# Antibody variants against the B5 domain of phenylalanine--tRNA ligase

The target was the B5 domain of the phenylalanine--tRNA ligase beta subunit from *Methanocaldococcus jannaschii*.

Target sequence: LKEDVLETTSEYINKVLGANLTPGTIINYLRRCRLDAQFVDNKIKVFIPAYRVDIFGEIDIAEEVAIAYGYNKFSG

Starting Fv, numbered sequentially along each chain: VH: QVQLVQSGAEVKKPGASVKVSCKAFGYTFTLYFIHWVRQAPGQGLEWVGWILPYNGKTNYAQKFQGRVTMTRDTSISTAYMELSRLRSDDTAVYYCARYDLMRGALDIWGQGTMVTVSS VL: DIQMTQSPSSVSASVGDRVTIACRASESIDDYLNWYQQRPGKAPQLLIYAADILESGVPSRFSGSGSGTDFTLTINSLQPEDFATYYCQQASIYPLTFGGGTKLEIK

Predicted structure:
Amino acid sequence: LKEDVLETTSEYINKVLGANLTPGTIINYLRRCRLDAQFVDNKIKVFIPAYRVDIFGEIDIAEEVAIAYGYNKFSG
Amino acid sequence: QVQLVQSGAEVKKPGASVKVSCKAFGYTFTLYFIHWVRQAPGQGLEWVGWILPYNGKTNYAQKFQGRVTMTRDTSISTAYMELSRLRSDDTAVYYCARYDLMRGALDIWGQGTMVTVSS
Amino acid sequence: DIQMTQSPSSVSASVGDRVTIACRASESIDDYLNWYQQRPGKAPQLLIYAADILESGVPSRFSGSGSGTDFTLTINSLQPEDFATYYCQQASIYPLTFGGGTKLEIK
Repeated sequence: LKEDVLETTSEYINKVLGANLTPGTIINYLRRCRLDAQFVDNKIKVFIPAYRVDIFGEIDIAEEVAIAYGYNKFSG
Repeated sequence: QVQLVQSGAEVKKPGASVKVSCKAFGYTFTLYFIHWVRQAPGQGLEWVGWILPYNGKTNYAQKFQGRVTMTRDTSISTAYMELSRLRSDDTAVYYCARYDLMRGALDIWGQGTMVTVSS
Repeated sequence: DIQMTQSPSSVSASVGDRVTIACRASESIDDYLNWYQQRPGKAPQLLIYAADILESGVPSRFSGSGSGTDFTLTINSLQPEDFATYYCQQASIYPLTFGGGTKLEIK
């Protein structure tokens, strides 16, 4: 089957991470993790490719953002 | 053609409130955040907060929490910022600006509204 | 909150000179750094976004560089219309924060 679509919000992601990332930053972090994303109507639609069998829900999306966010905090 | 047009200058006494309007032209008003940024005379830029016109959600800088209210009227493509319990150090030019989410930047700015607070 | 430190606070230069303005973030902001130009009496205008991408219509004599915490705006071959104040601004984390500004004066 094709890509799945998951919806989340910047509010949810930030709540999970304890952060205040802008929606653009969140989307760019997801794209760096090879997850396409669009901001529509104050929601983030995330397109999950079929080979990512580890992504089931919003918490998994937040984990991907957290990984990218952690790398950013250590980069100069 | 894309522009933000703000209401005119205001002179207020301490303790009063001011409401500044910001009318959008040439784009779909509900699709972009509107940010408010102020600049005291001779000073730099200070972020006040944003509103998303689609649903009216807001986010205010901690300094203004409890004194600022941002609203919008989507039928006339207009955003508003109201600041209450004004003090002399609220004297500033207040700008509205459109936030382009993908560029992560304030790409269209209103002309500014001078708010002077004096006794 | 991310503190943005901008230097110098003012600079005086001649037409044709190369001018460099620095901006430092108190923690990494990757490339989510914007530059704005504000002419006297006018609203700020977006000049550069994502650290190094010129906004449409901005002359090529402007360039941006940097990532992480250290960023630079460079103006090559300074022109009279470049007399303005320049602000950096981070767009990574709310609250959005600006540098203190650099006033560029033409000799």

All structures and binding outcomes described here were computed, and none was measured.

## The light-chain loops

Light-chain Y32F, in CDR-L1, was predicted to bind far better than the starting design and became the incumbent. The start could not be placed reliably on the target, whereas Phe32 settled against target Thr25, Asn28 and Tyr29. Only a hydroxyl was removed, which suggests that this group fitted poorly at the tip of the rigid ring.

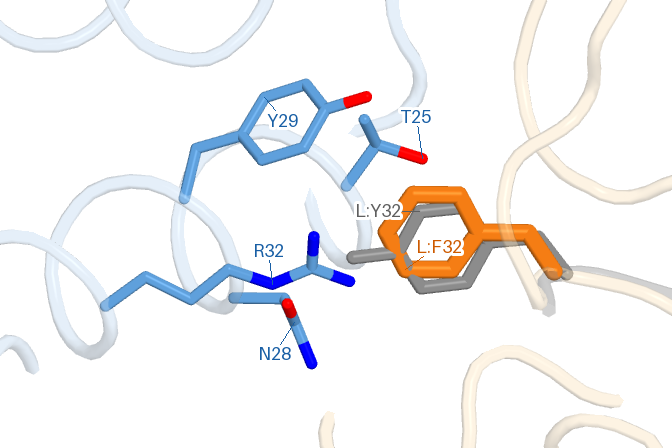
Light-chain Y32F, with the old side chain gray, the new one orange, and target Thr25, Asn28, Tyr29 and Arg32 blue. Here and below, any dashes link polar atoms that lie close in one sampled model; the text goes by what most predictions agree on, which may be fewer bonds.

Light-chain D30N, in the same loop, ranked lower than the incumbent. A salt bridge to target Arg32 became a neutral hydrogen bond, and heavy-chain contacts with target Pro23 and Gly24 were lost. Asparagine is about the size of aspartate, so the missing charge was the likely cause.

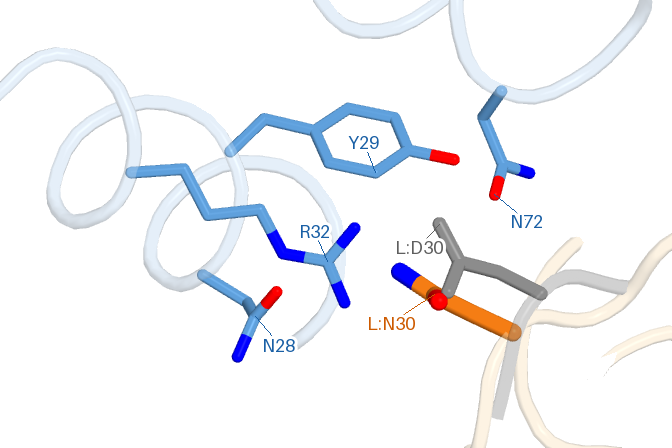
Light-chain D30N beside target Tyr29, Arg32 and Asn72.

With light-chain Y94H, in CDR-L3, computed binding went down. Histidine kept the backbone pairing with target Asn20 and the contact with Thr22, but no longer reached Pro23. Despite new hydrogen bonds elsewhere, heavy-chain Tyr99 lost its bond to target Gly24. The smaller, more polar ring probably covered this patch less well.

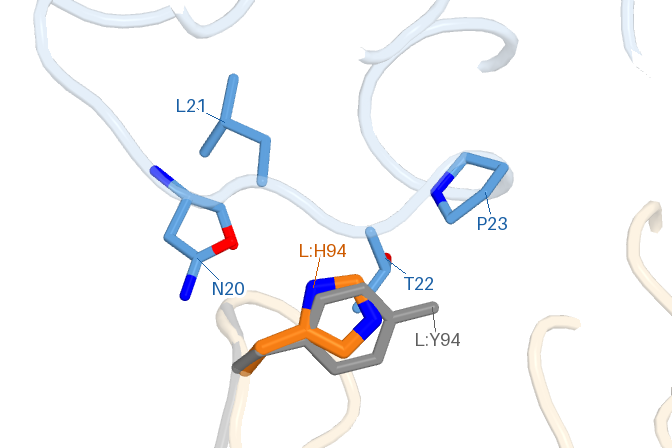
Light-chain Y94H along target Asn20 through Pro23.

Light-chain D30L was predicted to bind more weakly. Leucine lay against target Tyr29, Arg32 and Asn72, but this broader nonpolar contact apparently could not replace the salt bridge.

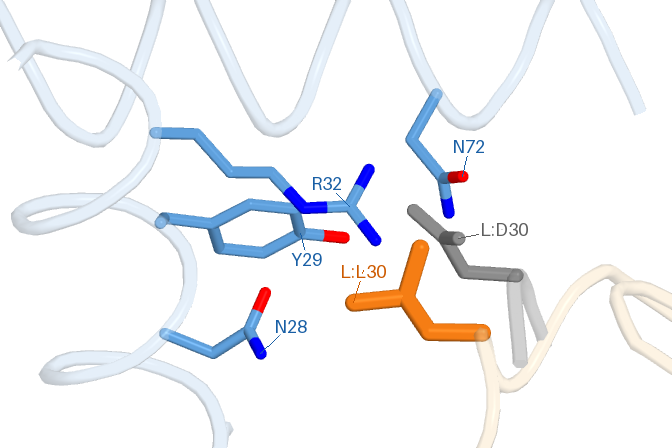
Light-chain D30L with target Tyr29, Arg32 and Asn72.

The light-chain D30S variant ranked lower. Serine hydrogen-bonded to target Arg32 but gave up both the charge pairing and the packing against Asn72, so the incumbent kept its aspartate.

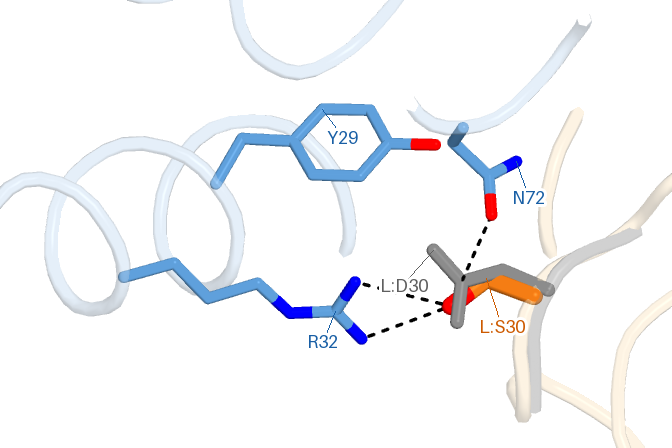
Light-chain D30S near target Tyr29, Arg32 and Asn72.

Light-chain S92L, in CDR-L3, sent computed binding sharply up and was carried forward. The backbone hydrogen bonds to target Thr22 and Thr25 survived, while the larger side chain reached Leu21 and Tyr29, plausibly burying nonpolar surface that serine had left open. Light-chain Ser28 and Asp30 also gained hydrogen bonds to target Asn72 and Tyr29, respectively.

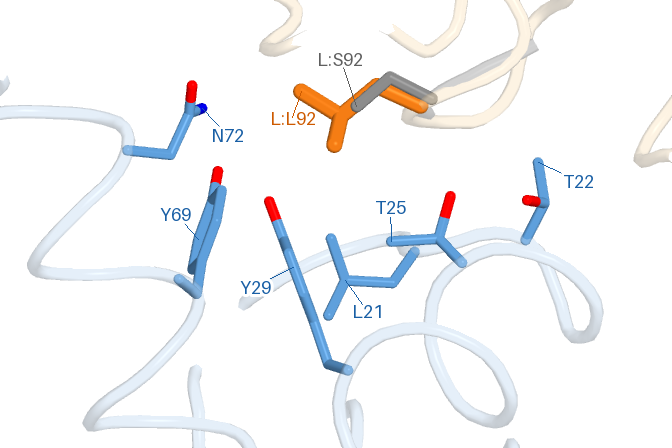
Light-chain S92L among target Leu21, Thr22, Thr25 and Tyr29.

## The target's Phe39 patch and the CDR-L1 edge

Heavy-chain Y54T and L101Y, combined with light-chain D30Y and L96F, were predicted to bind far worse. In the heavy chain, Thr54 drew back from target Asp41, and Tyr101 bonded to the backbone of target Phe39 but left Pro23 and Gly24. In the light chain, Phe96 gained packing against target Thr22, while Tyr30 forfeited the salt bridge. That loss probably contributed, although no mutation was isolated.

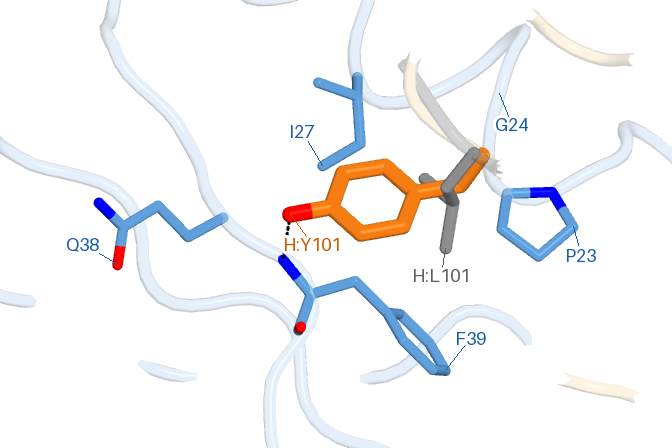
Heavy-chain L101Y with target Pro23, Gly24, Ile27 and Phe39.

Light-chain I29T left computed binding about the same and was not kept. Both residues only grazed target Asn72, and the loss of hydrogen bonds from neighbouring light-chain Ser28 to that residue carried no evident cost.

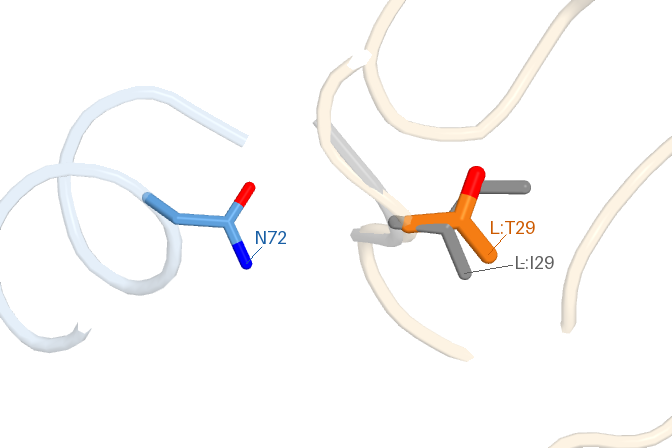
Light-chain I29T next to target Asn72.

Light-chain D30A was predicted to bind worse. Alanine still touched target Asn72, but a methyl group could supply neither the salt bridge to Arg32 nor the hydrogen bond to Tyr29.

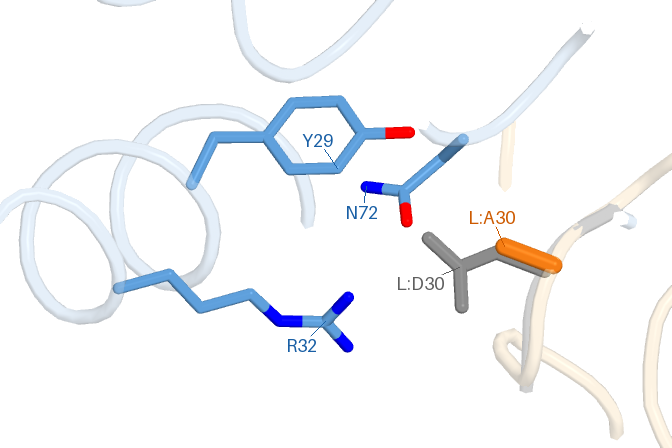
Light-chain D30A facing target Tyr29, Arg32 and Asn72.

A variant joining heavy-chain F33Y, L101V and M102E with light-chain F32K was predicted to bind more tightly and became the incumbent. In CDR-H1, Tyr33 covered target Pro23 and Phe39 as phenylalanine had. In CDR-H3, Val101 held target Pro23, Ile27 and Phe39 but released Gly24, and Glu102 exchanged methionine's packing against target Ile27 and Arg31 for a salt bridge to Arg31.

Light-chain Lys32 stayed against target Thr25 and Asn28 and hydrogen-bonded to the latter, though it left Tyr29 and brought a positive charge near Arg32. The new salt bridge was a plausible source of the gain, but the four mutations could only be credited together.

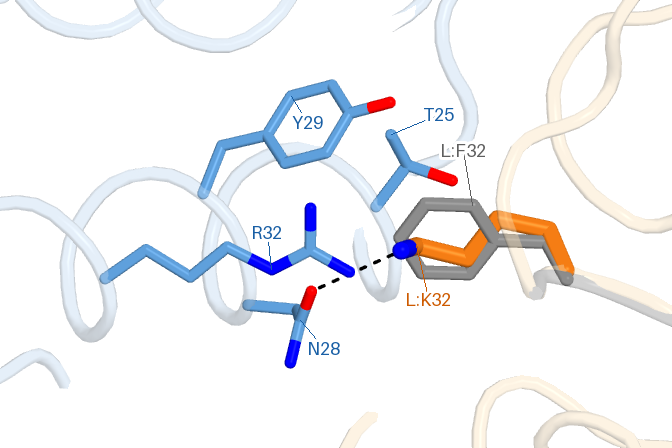
Light-chain F32K with target Thr25, Asn28, Tyr29 and Arg32.

## The target loops around Asn42 and Asn72

Heavy-chain Y54F, in CDR-H2, ranked about level with the incumbent, which kept its tyrosine. Either ring rested against target Asp41 and Asn42, suggesting that the hydroxyl added little.

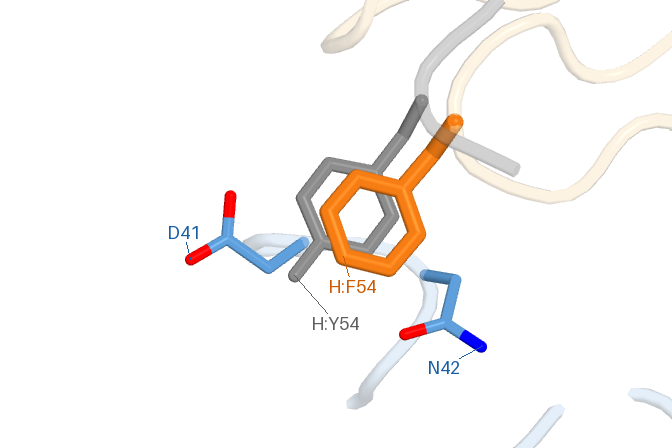
Heavy-chain Y54F beside target Asp41 and Asn42.

Light-chain S28R made little difference to predicted binding and was not retained. Serine had hydrogen-bonded to target Asn72 and touched Gly76. Arginine bonded to target Asn72 through its own backbone, lay along Lys73 and reached the backbone of Ser75, apparently an even trade.

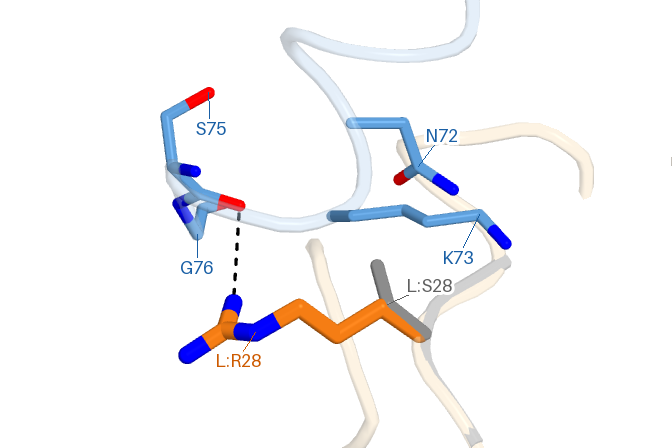
Light-chain S28R with target Asn72, Lys73, Ser75 and Gly76.

## CDR-H3 and the target helix from Pro23 to Arg32

Heavy-chain Y33F and Y99Q with light-chain S28G and D30N ranked lower. Heavy-chain Phe33 preserved the ring contacts, but Gln99 made no lasting contact where tyrosine had covered target Pro23 and bonded to the Gly24 backbone. Light-chain Gly28 scarcely reached target Asn72, and Asn30 kept hydrogen bonds without the salt bridge. D30N had already ranked lower alone, so the cost of Y99Q remained uncertain.

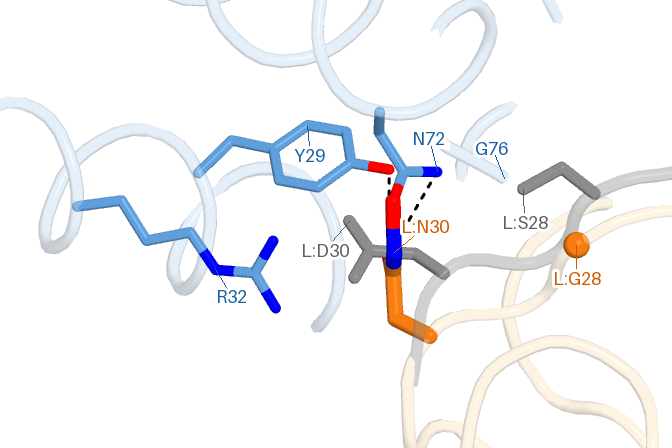
Light-chain D30N and S28G near target Tyr29, Arg32, Asn72 and Gly76.

With heavy-chain Y99T, V101H and E102Q plus light-chain I93E, computed binding went down steeply. In CDR-H3, Thr99 lost hold of the target, His101 gained a backbone bond to target Gly24 but left Pro23 and Ile27, and Gln102 reduced the salt bridge with target Arg31 to a hydrogen bond. Light-chain Glu93 no longer touched target Leu21. A new salt bridge from light-chain Glu27 to target Lys73 apparently could not offset these losses.

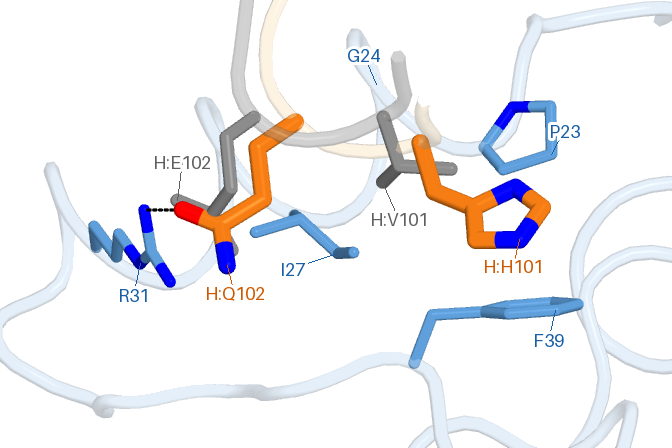
Heavy-chain V101H and E102Q with target Pro23, Gly24, Ile27, Arg31 and Phe39.

## CDR-H2 and the light-chain contacts

Heavy-chain Y33V and L52K with light-chain A91H and Y94N were predicted to bind far worse. No reliable arrangement of the complex emerged, so new contacts could not explain the result. In the incumbent, heavy-chain Tyr33 and Leu52 both met target Phe39, while light-chain Ala91 and Tyr94 made backbone hydrogen bonds along target Asn20 to Thr25. Removing rings and crowding the alanine site may have disturbed both regions.

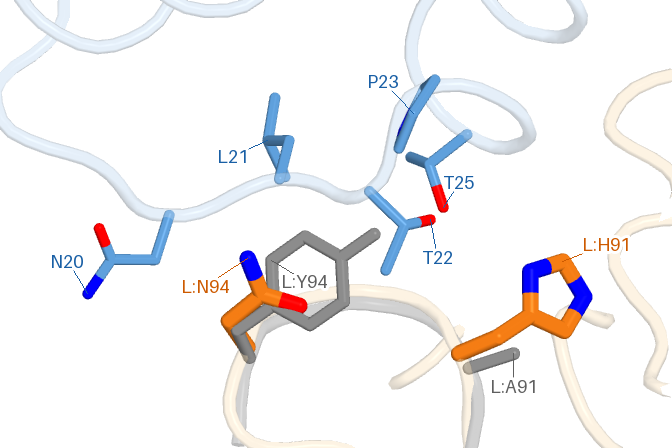
Light-chain Y94N and A91H, laid onto the incumbent's pose, with target Asn20 through Pro23 and Thr25.

Heavy-chain L52N and K57N with light-chain D30Q and K32F were predicted to bind more weakly. Heavy-chain Asn52 hydrogen-bonded to target Asn42 but left Phe39, and heavy-chain Asn57 lost lysine's salt bridge to target Glu11. Light-chain Gln30 offered target Arg32 only a hydrogen bond, while Phe32 regained target Tyr29 and gave up the bond to Asn28. The lost charge pairs were a likely cause, and the choice between lysine and phenylalanine stayed unresolved.

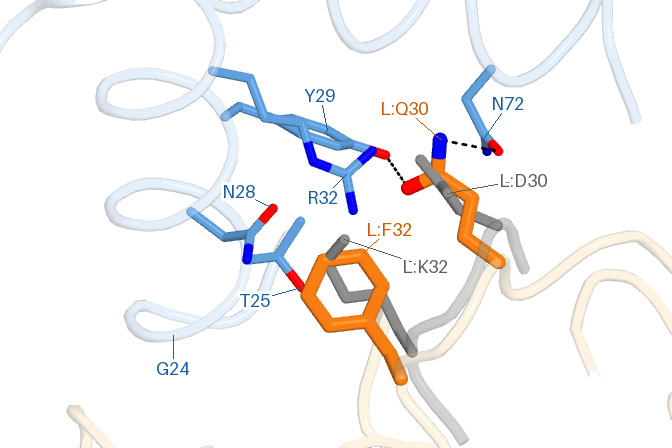
Light-chain K32F and D30Q with target Thr25, Asn28, Tyr29, Arg32 and Asn72.

## The interface as a whole

The best design carried heavy-chain F33Y, L101V and M102E with light-chain Y32K (by way of phenylalanine) and S92L. It ranked far higher than the start, and its interface was predicted with confidence.

Final sequence: VH: QVQLVQSGAEVKKPGASVKVSCKAFGYTFTLYYIHWVRQAPGQGLEWVGWILPYNGKTNYAQKFQGRVTMTRDTSISTAYMELSRLRSDDTAVYYCARYDVERGALDIWGQGTMVTVSS VL: DIQMTQSPSSVSASVGDRVTIACRASESIDDKLNWYQQRPGKAPQLLIYAADILESGVPSRFSGSGSGTDFTLTINSLQPEDFATYYCQQALIYPLTFGGGTKLEIK

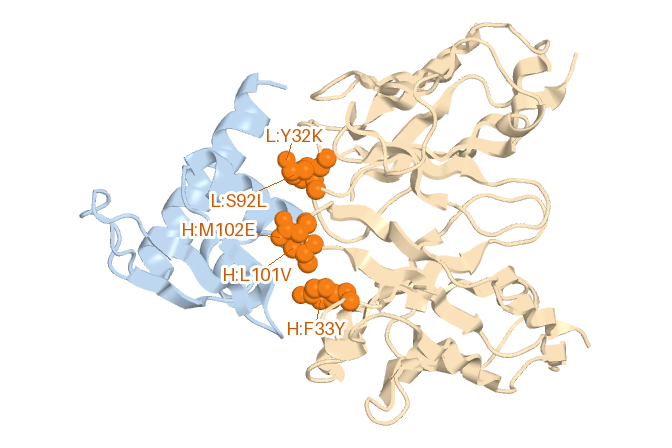
The final complex, with the target pale blue, the binder pale orange and side chains that differ from the start as orange spheres.

The clearest predicted preferences lay in the light chain. They favored aspartate at position 30 opposite target Arg32, leucine at 92 against target Leu21 and Tyr29, and tyrosine over histidine at 94, with the CDR-L3 backbone bonded along target Asn20 to Thr25. At position 32 they strongly favored phenylalanine over tyrosine, and accommodated lysine within a combined change.

In the heavy chain, where the evidence came from grouped mutations, the predictions favored aromatic rings at 33 and 99 and aliphatic side chains at 52 and 101, together covering target Pro23, Ile27 and Phe39. They also favored designs pairing heavy-chain Glu102 with target Arg31 and heavy-chain Lys57 with target Glu11.

Light-chain positions 28 and 29 and heavy-chain position 54 tolerated the single mutations tried. The changes to avoid, by these predictions, were neutralizing light-chain Asp30 and combining mutations that replaced nonpolar packing or salt bridges with neutral hydrogen bonds.